Side-chain substitutions in a minibinder against a FecR family protein

The target was a FecR family protein from Chromobacteriaceae.

Target sequence: MKRKEYGGVRAGWLCWLCLLLVPAAMAEEAGIGTVKTVSGNVQIKRGTQAVPAVPGQTLQVADQVQTGAASAVGIMLRDKTMLSAGAMSLLQLDKFNFDNKTQQGALQATLKKGRLGVISGAIAKHSPESVQFRTSTMTLGVRGTEFIIEAQDRGDTP

Starting binder sequence: GYEIDIEIGGRSYTLVLEGVTPEEMRKKMRAFLRKILKDLGVSEKDIERYERELDEVFREREDASEDRAFVYGLNFMVKALQAAQ

Predicted complex (target, then binder):
Amino acid sequence: MKRKEYGGVRAGWLCWLCLLLVPAAMAEEAGIGTVKTVSGNVQIKRGTQAVPAVPGQTLQVADQVQTGAASAVGIMLRDKTMLSAGAMSLLQLDKFNFDNKTQQGALQATLKKGRLGVISGAIAKHSPESVQFRTSTMTLGVRGTEFIIEAQDRGDTP
Amino acid sequence: GYEIDIEIGGRSYTLVLEGVTPEEMRKKMRAFLRKILKDLGVSEKDIERYERELDEVFREREDASEDRAFVYGLNFMVKALQAAQ
């Protein structure tokens, strides 16, 4: 007559549950882009949380990217737009969506202070009206190969 | 080609630059900037100063590529419009 303890049989089922969670978590964390380069002090702010930026870090809509003195960050969005924030910059990623099949989407970012370099990606090349960069006083849409946007706020001293 | 869309002061402006030389680009950017500054209520004296400074940006970079000339002109216009607020 076999004795069975229900605890021993159930251990294998917990490993199965972990496997199911891992694939789903990886797929759902793709985000809107990634940090490519970091120099100096760079933070990613999401709500009230702030963490140091590291290369490979995934970005999400509504993230704020903050650079300190002598600091810079390079970002690549899913449409291949490259964003480069210089020293003393505060960049907010307001809106991003991109359909890789149709090359259509939308991008909106706000530069609250500092300097932002942009290399246009697929959204800007396909429909430049769908790409907007904002400062405190204006909204800017640009179709070009590459460009630099500066935003001066009261706290921004070159 | 190039395109600049600006929304400022409750109005929308568009500049399209297709097949232009750097000199034509300068002239078109100058006129574009003047229109916006005038609509913002900037004095004619200050508008003329901004126009001279834009001309100088292009003159100092006379041997720049078309793409670089666009970047320099755009950067100046953005700074001038922010300063005019």

All structures and outcomes described here are computed predictions, and none was measured in an experiment.

The first candidate combined I6V in the binder's first strand with N75E and V78D in its third helix. The original residues lay against target L140, I148 and M138, respectively. Predicted affinity fell sharply, and the complex could not be modelled reliably. Placing two carboxylates against hydrophobic side chains was a likely cause.

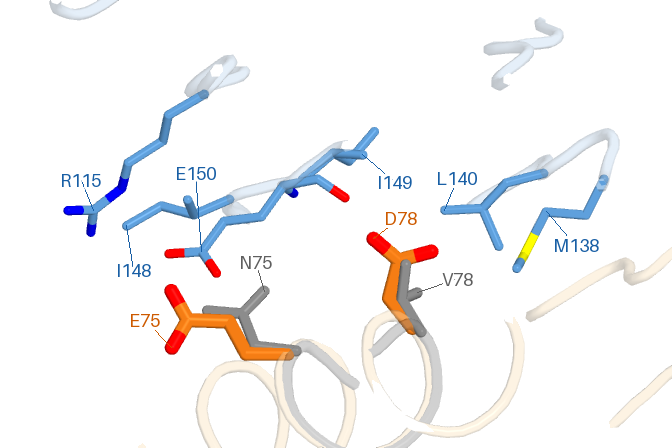
V78D and N75E overlaid on the earlier pose near target M138 and I148, with old side chains gray, new ones orange and target residues blue. In every panel, a dashed line is a polar contact in that particular model; some don't hold up in repeat predictions, and the text doesn't count them.

Next came I4V and D5N in the first strand, where I4 grazed target L140 and G141, and D5 made a backbone hydrogen bond with G141. The ranking hardly moved. V4 remained peripheral and N5 kept the bond, suggesting that the charge at position 5 mattered little. The starting design remained the current lead.

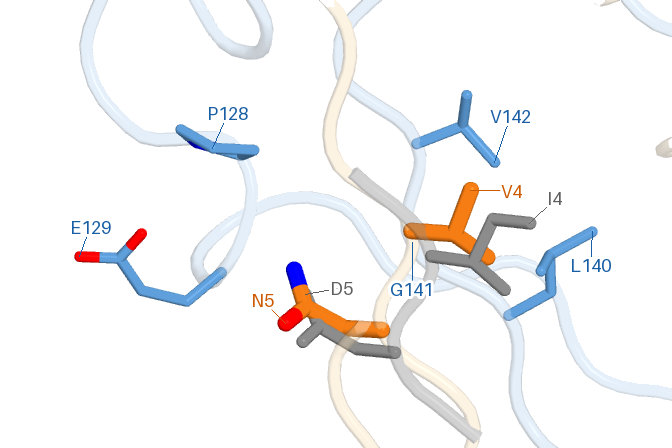
D5N and I4V beside target L140, G141 and V142.

D5G and E7I changed two strand residues whose backbones paired with target G141 and T139. This candidate ranked worse. Both bonds survived and I7 rested on T139, but G5 lost the packing against G141. Glycine's flexibility may also have loosened the strand.

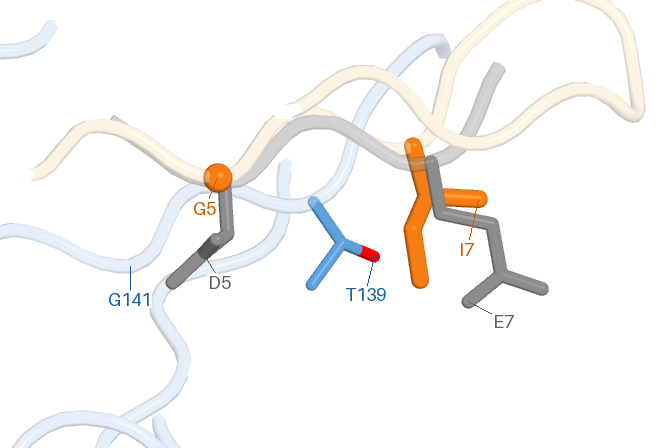
D5G and E7I opposite target G141 and T139.

D5F was then joined by N75L and L81I in the third helix. D5 had paired with target G141, N75 had touched I148, and L81 had only brushed M138. Predicted affinity rose, making this the current lead. F5 kept the pairing, L75 reached target E150 as well as I148, and I81 settled against M138, although binder K79 now sat near the like-charged target R115. Better nonpolar packing plausibly helped, but no single substitution could be credited.

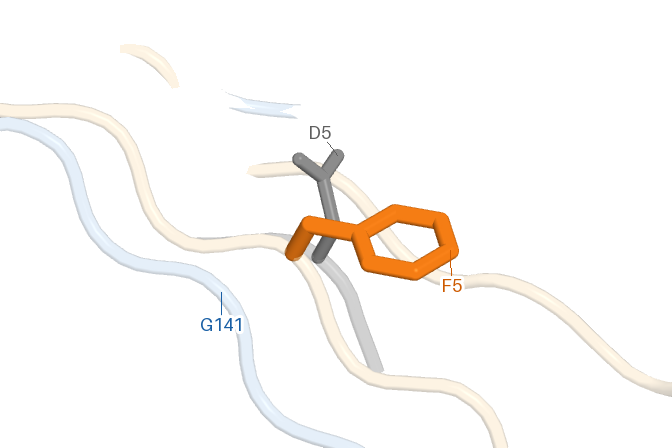
D5F beside target G141.

Y2E altered a strand residue skimming target R143 and G144, while Q82Y replaced a third-helix residue lying against A151 and Q152. The result was a much poorer predicted binder. Y82 hydrogen-bonded to target Q152 and R154, but binder E18 lost its salt bridge to target R143, which may have outweighed the new bonds.

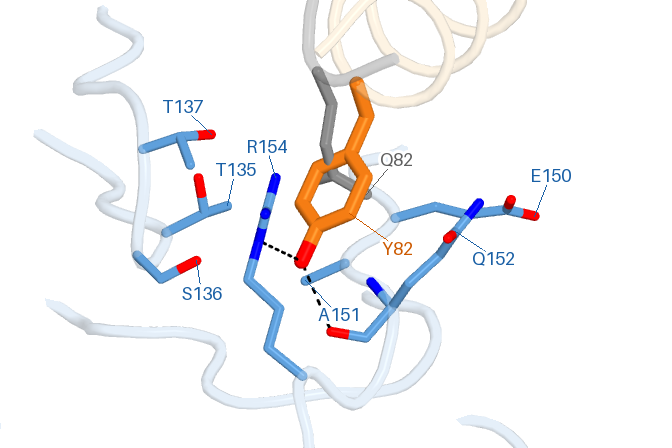
Q82Y near target A151, Q152 and R154.

Another candidate paired I6T, at the strand's contact with target L140, with Q82A, at the helix's contact with A151 and Q152. Predicted affinity was essentially unchanged, and neither was kept. T6 bonded to the backbone of target T139 and A82 touched T137, while binder F5 and L74 each lost some packing. Gains and losses may have cancelled.

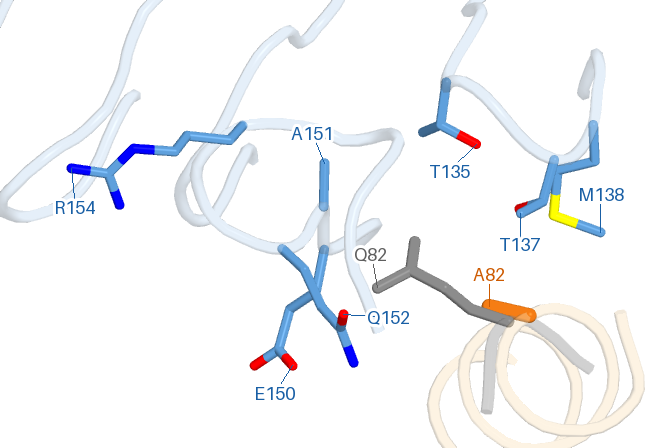
Q82A near target T137, A151 and Q152.

G1E, F70D and L74Q were tried together. The terminal G1 had scarcely met the target, whereas F70 and L74 in the third helix covered target V142, with L74 also on F147. The predicted effect was negative. D70 made no lasting contact, Q74 bonded to the backbone of target I148, and binder E18 and K79 lost salt bridges. Polar groups probably suited this hydrophobic patch poorly.

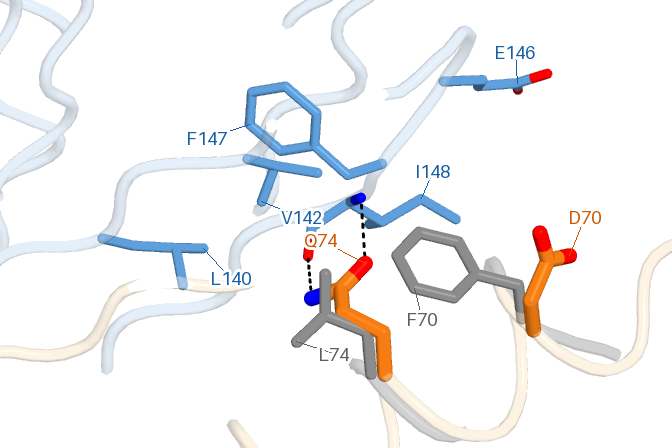
L74Q and F70D near target V142, F147 and I148.

L74Y and V78Y enlarged the helix residues touching target V142, F147 and M138. The candidate ranked far worse. Both tyrosines found packing and hydrogen bonds to the target backbone, but binder V71 lost contact with target E146 and I148, and binder K79 stopped packing against E150. The bulky rings may have displaced the rest of the helix.

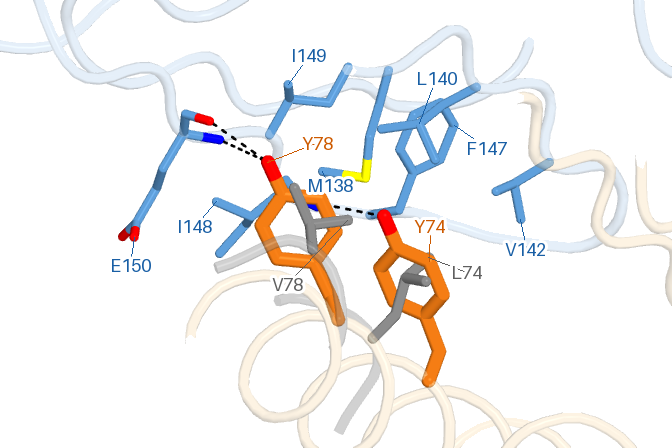
V78Y and L74Y among target M138, L140, V142 and F147.

Back on the strand, I4Q replaced a residue at the fringe of target L140 and G141, and E7F one paired with T139. Predicted affinity was much lower, and no dependable binding arrangement emerged. With no contacts to inspect, the cause was uncertain, though I4 may have supported the binder's own fold.

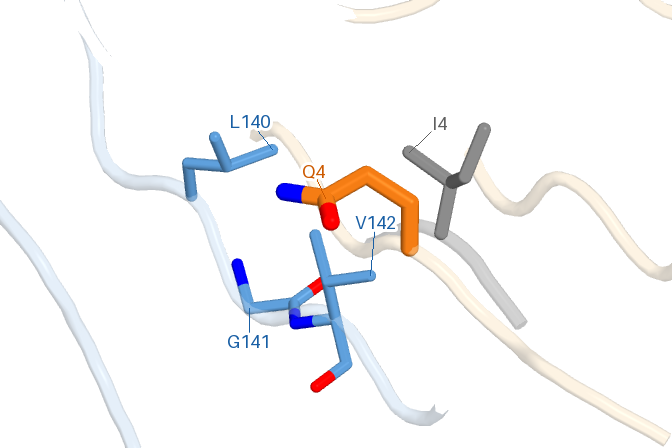
I4Q overlaid on the earlier pose near target L140, G141 and V142.

I8T changed a strand residue that barely reached target T137 and M138, and E62R a loop residue with no stable target contact. This was a better predicted binder and became the current lead. T8 hydrogen-bonded to the backbone of T137 and packed against M138, while R62 stayed uninvolved. Threonine's mix of hydroxyl and methyl groups seemed to suit the site, although the charge reversal could also have contributed.

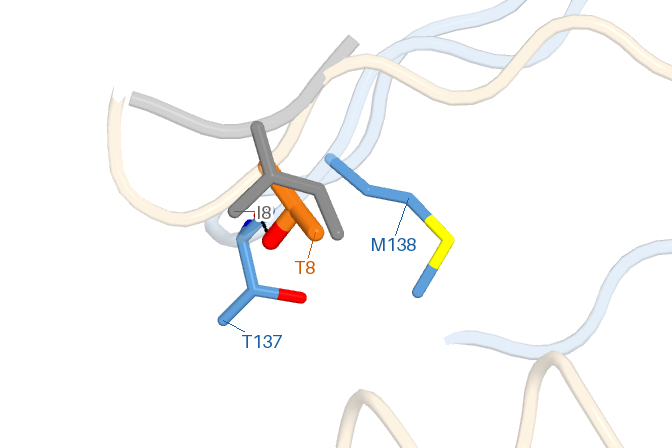
I8T beside target T137 and M138.

E3R in the strand and E18W in a loop replaced both glutamates salt-bridged to target R143, and V78L lengthened the residue on target M138. Predicted affinity fell steeply. R3 retained its backbone pairing, but both bridges vanished, and L78 shifted to target L140. Exchanging attraction to R143 for a like charge was probably costly.

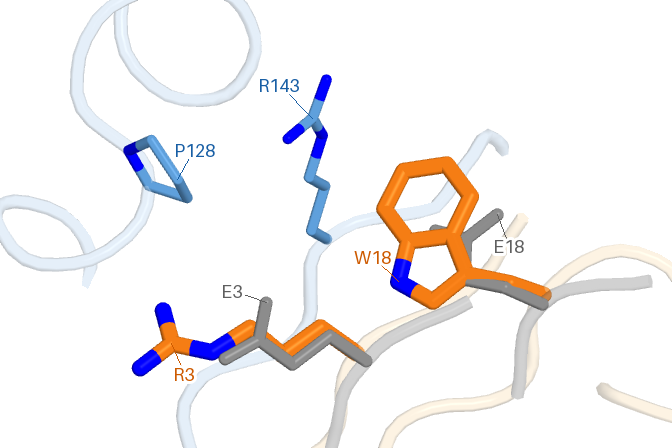
E3R and E18W near target R143 and P128.

K27L and E48R lay in the first and second helices, where neither original residue held a target contact. The predicted effect was positive, and both joined the current lead. The new residues also stayed off the target, while binder L74 gained packing on target F147 and binder L75 lost it on E150. These contacts did not readily explain the gain.

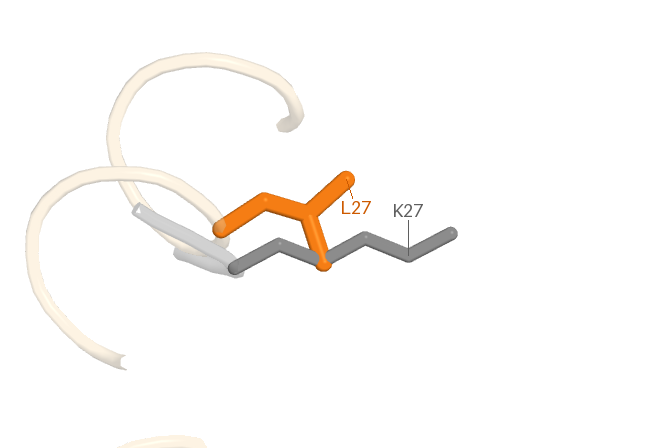
K27L, with no target residue close enough to draw.

T8N replaced the threonine engaging target T137 and M138, and L74A shortened the leucine over V142 and F147. The candidate ranked far worse and could not be placed on the target with confidence. Alanine was probably too small to cover that patch, and asparagine generally favors strands less than threonine does.

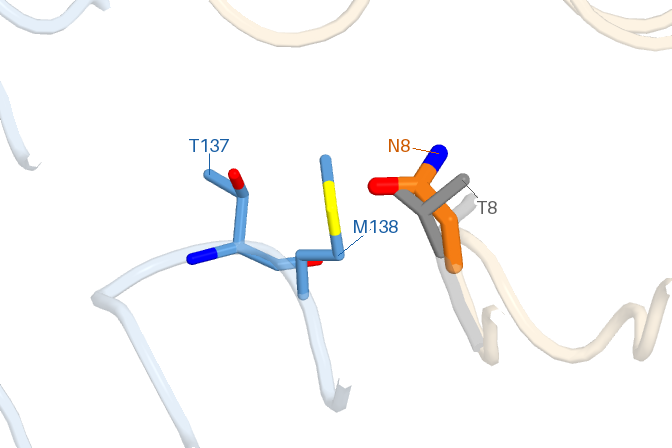
T8N overlaid on the earlier pose beside target T137 and M138.

I4F, E18Y and L75V followed. I4 had grazed target L140 and G141, E18 had bridged to R143, and L75 had spanned I148 and I149. Predicted affinity was far lower. F4 reached target V142, but Y18 lost the bridge, V75 kept only I148, and binder Q82 let go of target T135. The added aromatic contact apparently could not repay these losses.

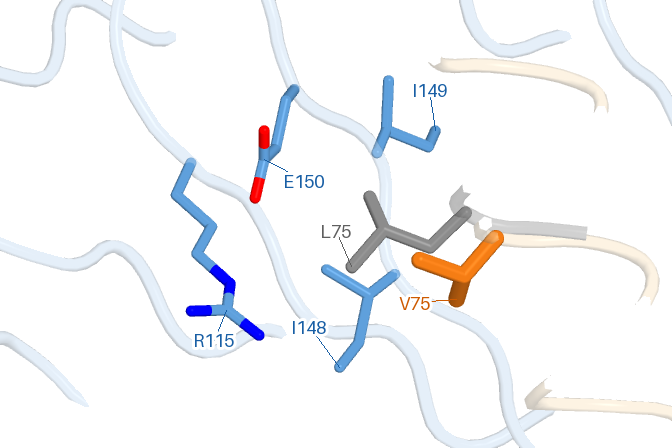
L75V near target I148, I149 and E150.

F5N and L75S changed the residues against target G141 and I148 with I149, respectively, alongside K45E in the second helix, away from the contacts. The predicted effect was strongly negative. N5 preserved the strand pairing, S75 traded its packing for a bond to the I148 backbone, and binder Q82 lost its bond to target T135. Since asparagine had been tolerated at position 5 earlier, losing the leucine seemed the likelier cause.

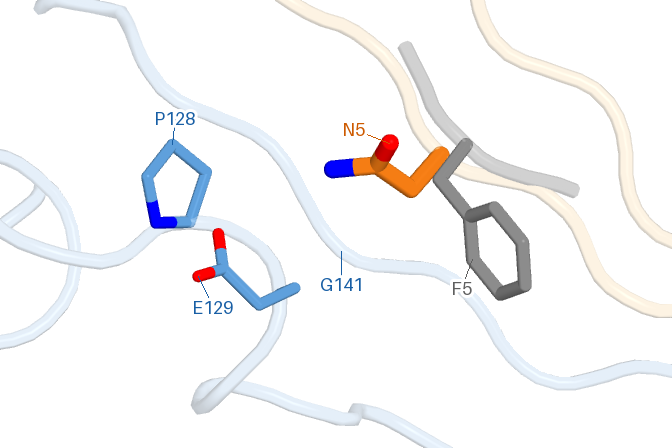
F5N near target P128, E129 and G141.

F5D and T8I restored the starting residues at the strand's contacts with target G141, T137 and M138, while K79R changed a third-helix lysine lying on target E150 near R115. The candidate ranked about level with the current lead and was not adopted. D5 kept the pairing and I8 lost the T137 bond, but R79 formed a salt bridge with E150. That bridge may have offset the reversions, or they may have cost little.

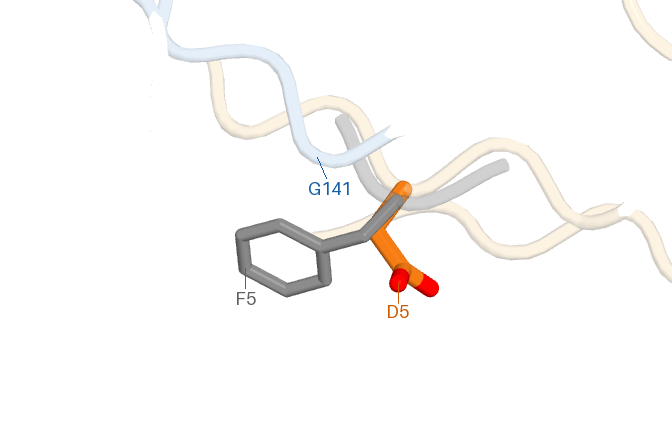
F5D opposite target G141.

The best design overall carried D5F, I8T, K27L, E48R, E62R, N75L and L81I. It ranked far better than the start, with a confidently predicted interface.

Final binder sequence: GYEIFIETGGRSYTLVLEGVTPEEMRLKMRAFLRKILKDLGVSEKDIRRYERELDEVFRERRDASEDRAFVYGLLFMVKAIQAAQ

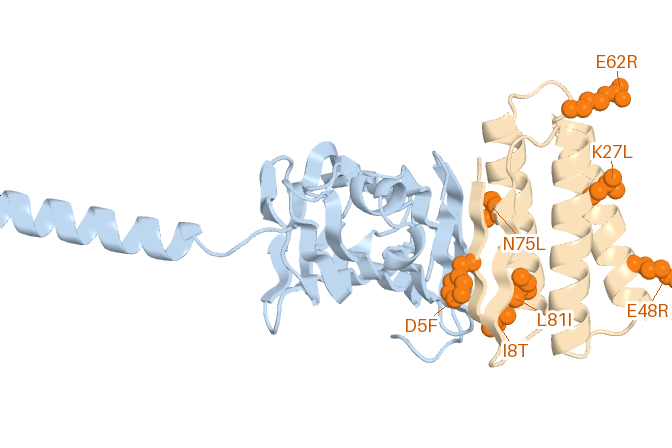
The final complex, with the target pale blue, the binder pale orange and side chains that differ from the start as orange spheres.

For this target, the predictions favored a binder strand pairing through its backbone at positions 3, 5 and 7 with target R143, G141 and T139. Binder glutamates at 3 and 18 complemented target R143, and every candidate that lost either bridge ranked lower. Position 5 kept its pairing with varied side chains, and threonine at 8 offered both a hydrogen bond and packing.

They also favored a nonpolar helix face, with binder F70, V71, L74, L75 and V78 covering target M138, V142 and F147 to I149. Leucine fared best at 74 and 75, and valine at 78. Because substitutions always came in groups, these preferences are inferences. The patterns to avoid were polar or charged residues on that face, smaller side chains at 74 or 75, larger ones at 74 or 78, and new hydrogen bonds gained at the expense of helix packing or the salt bridges to target R143.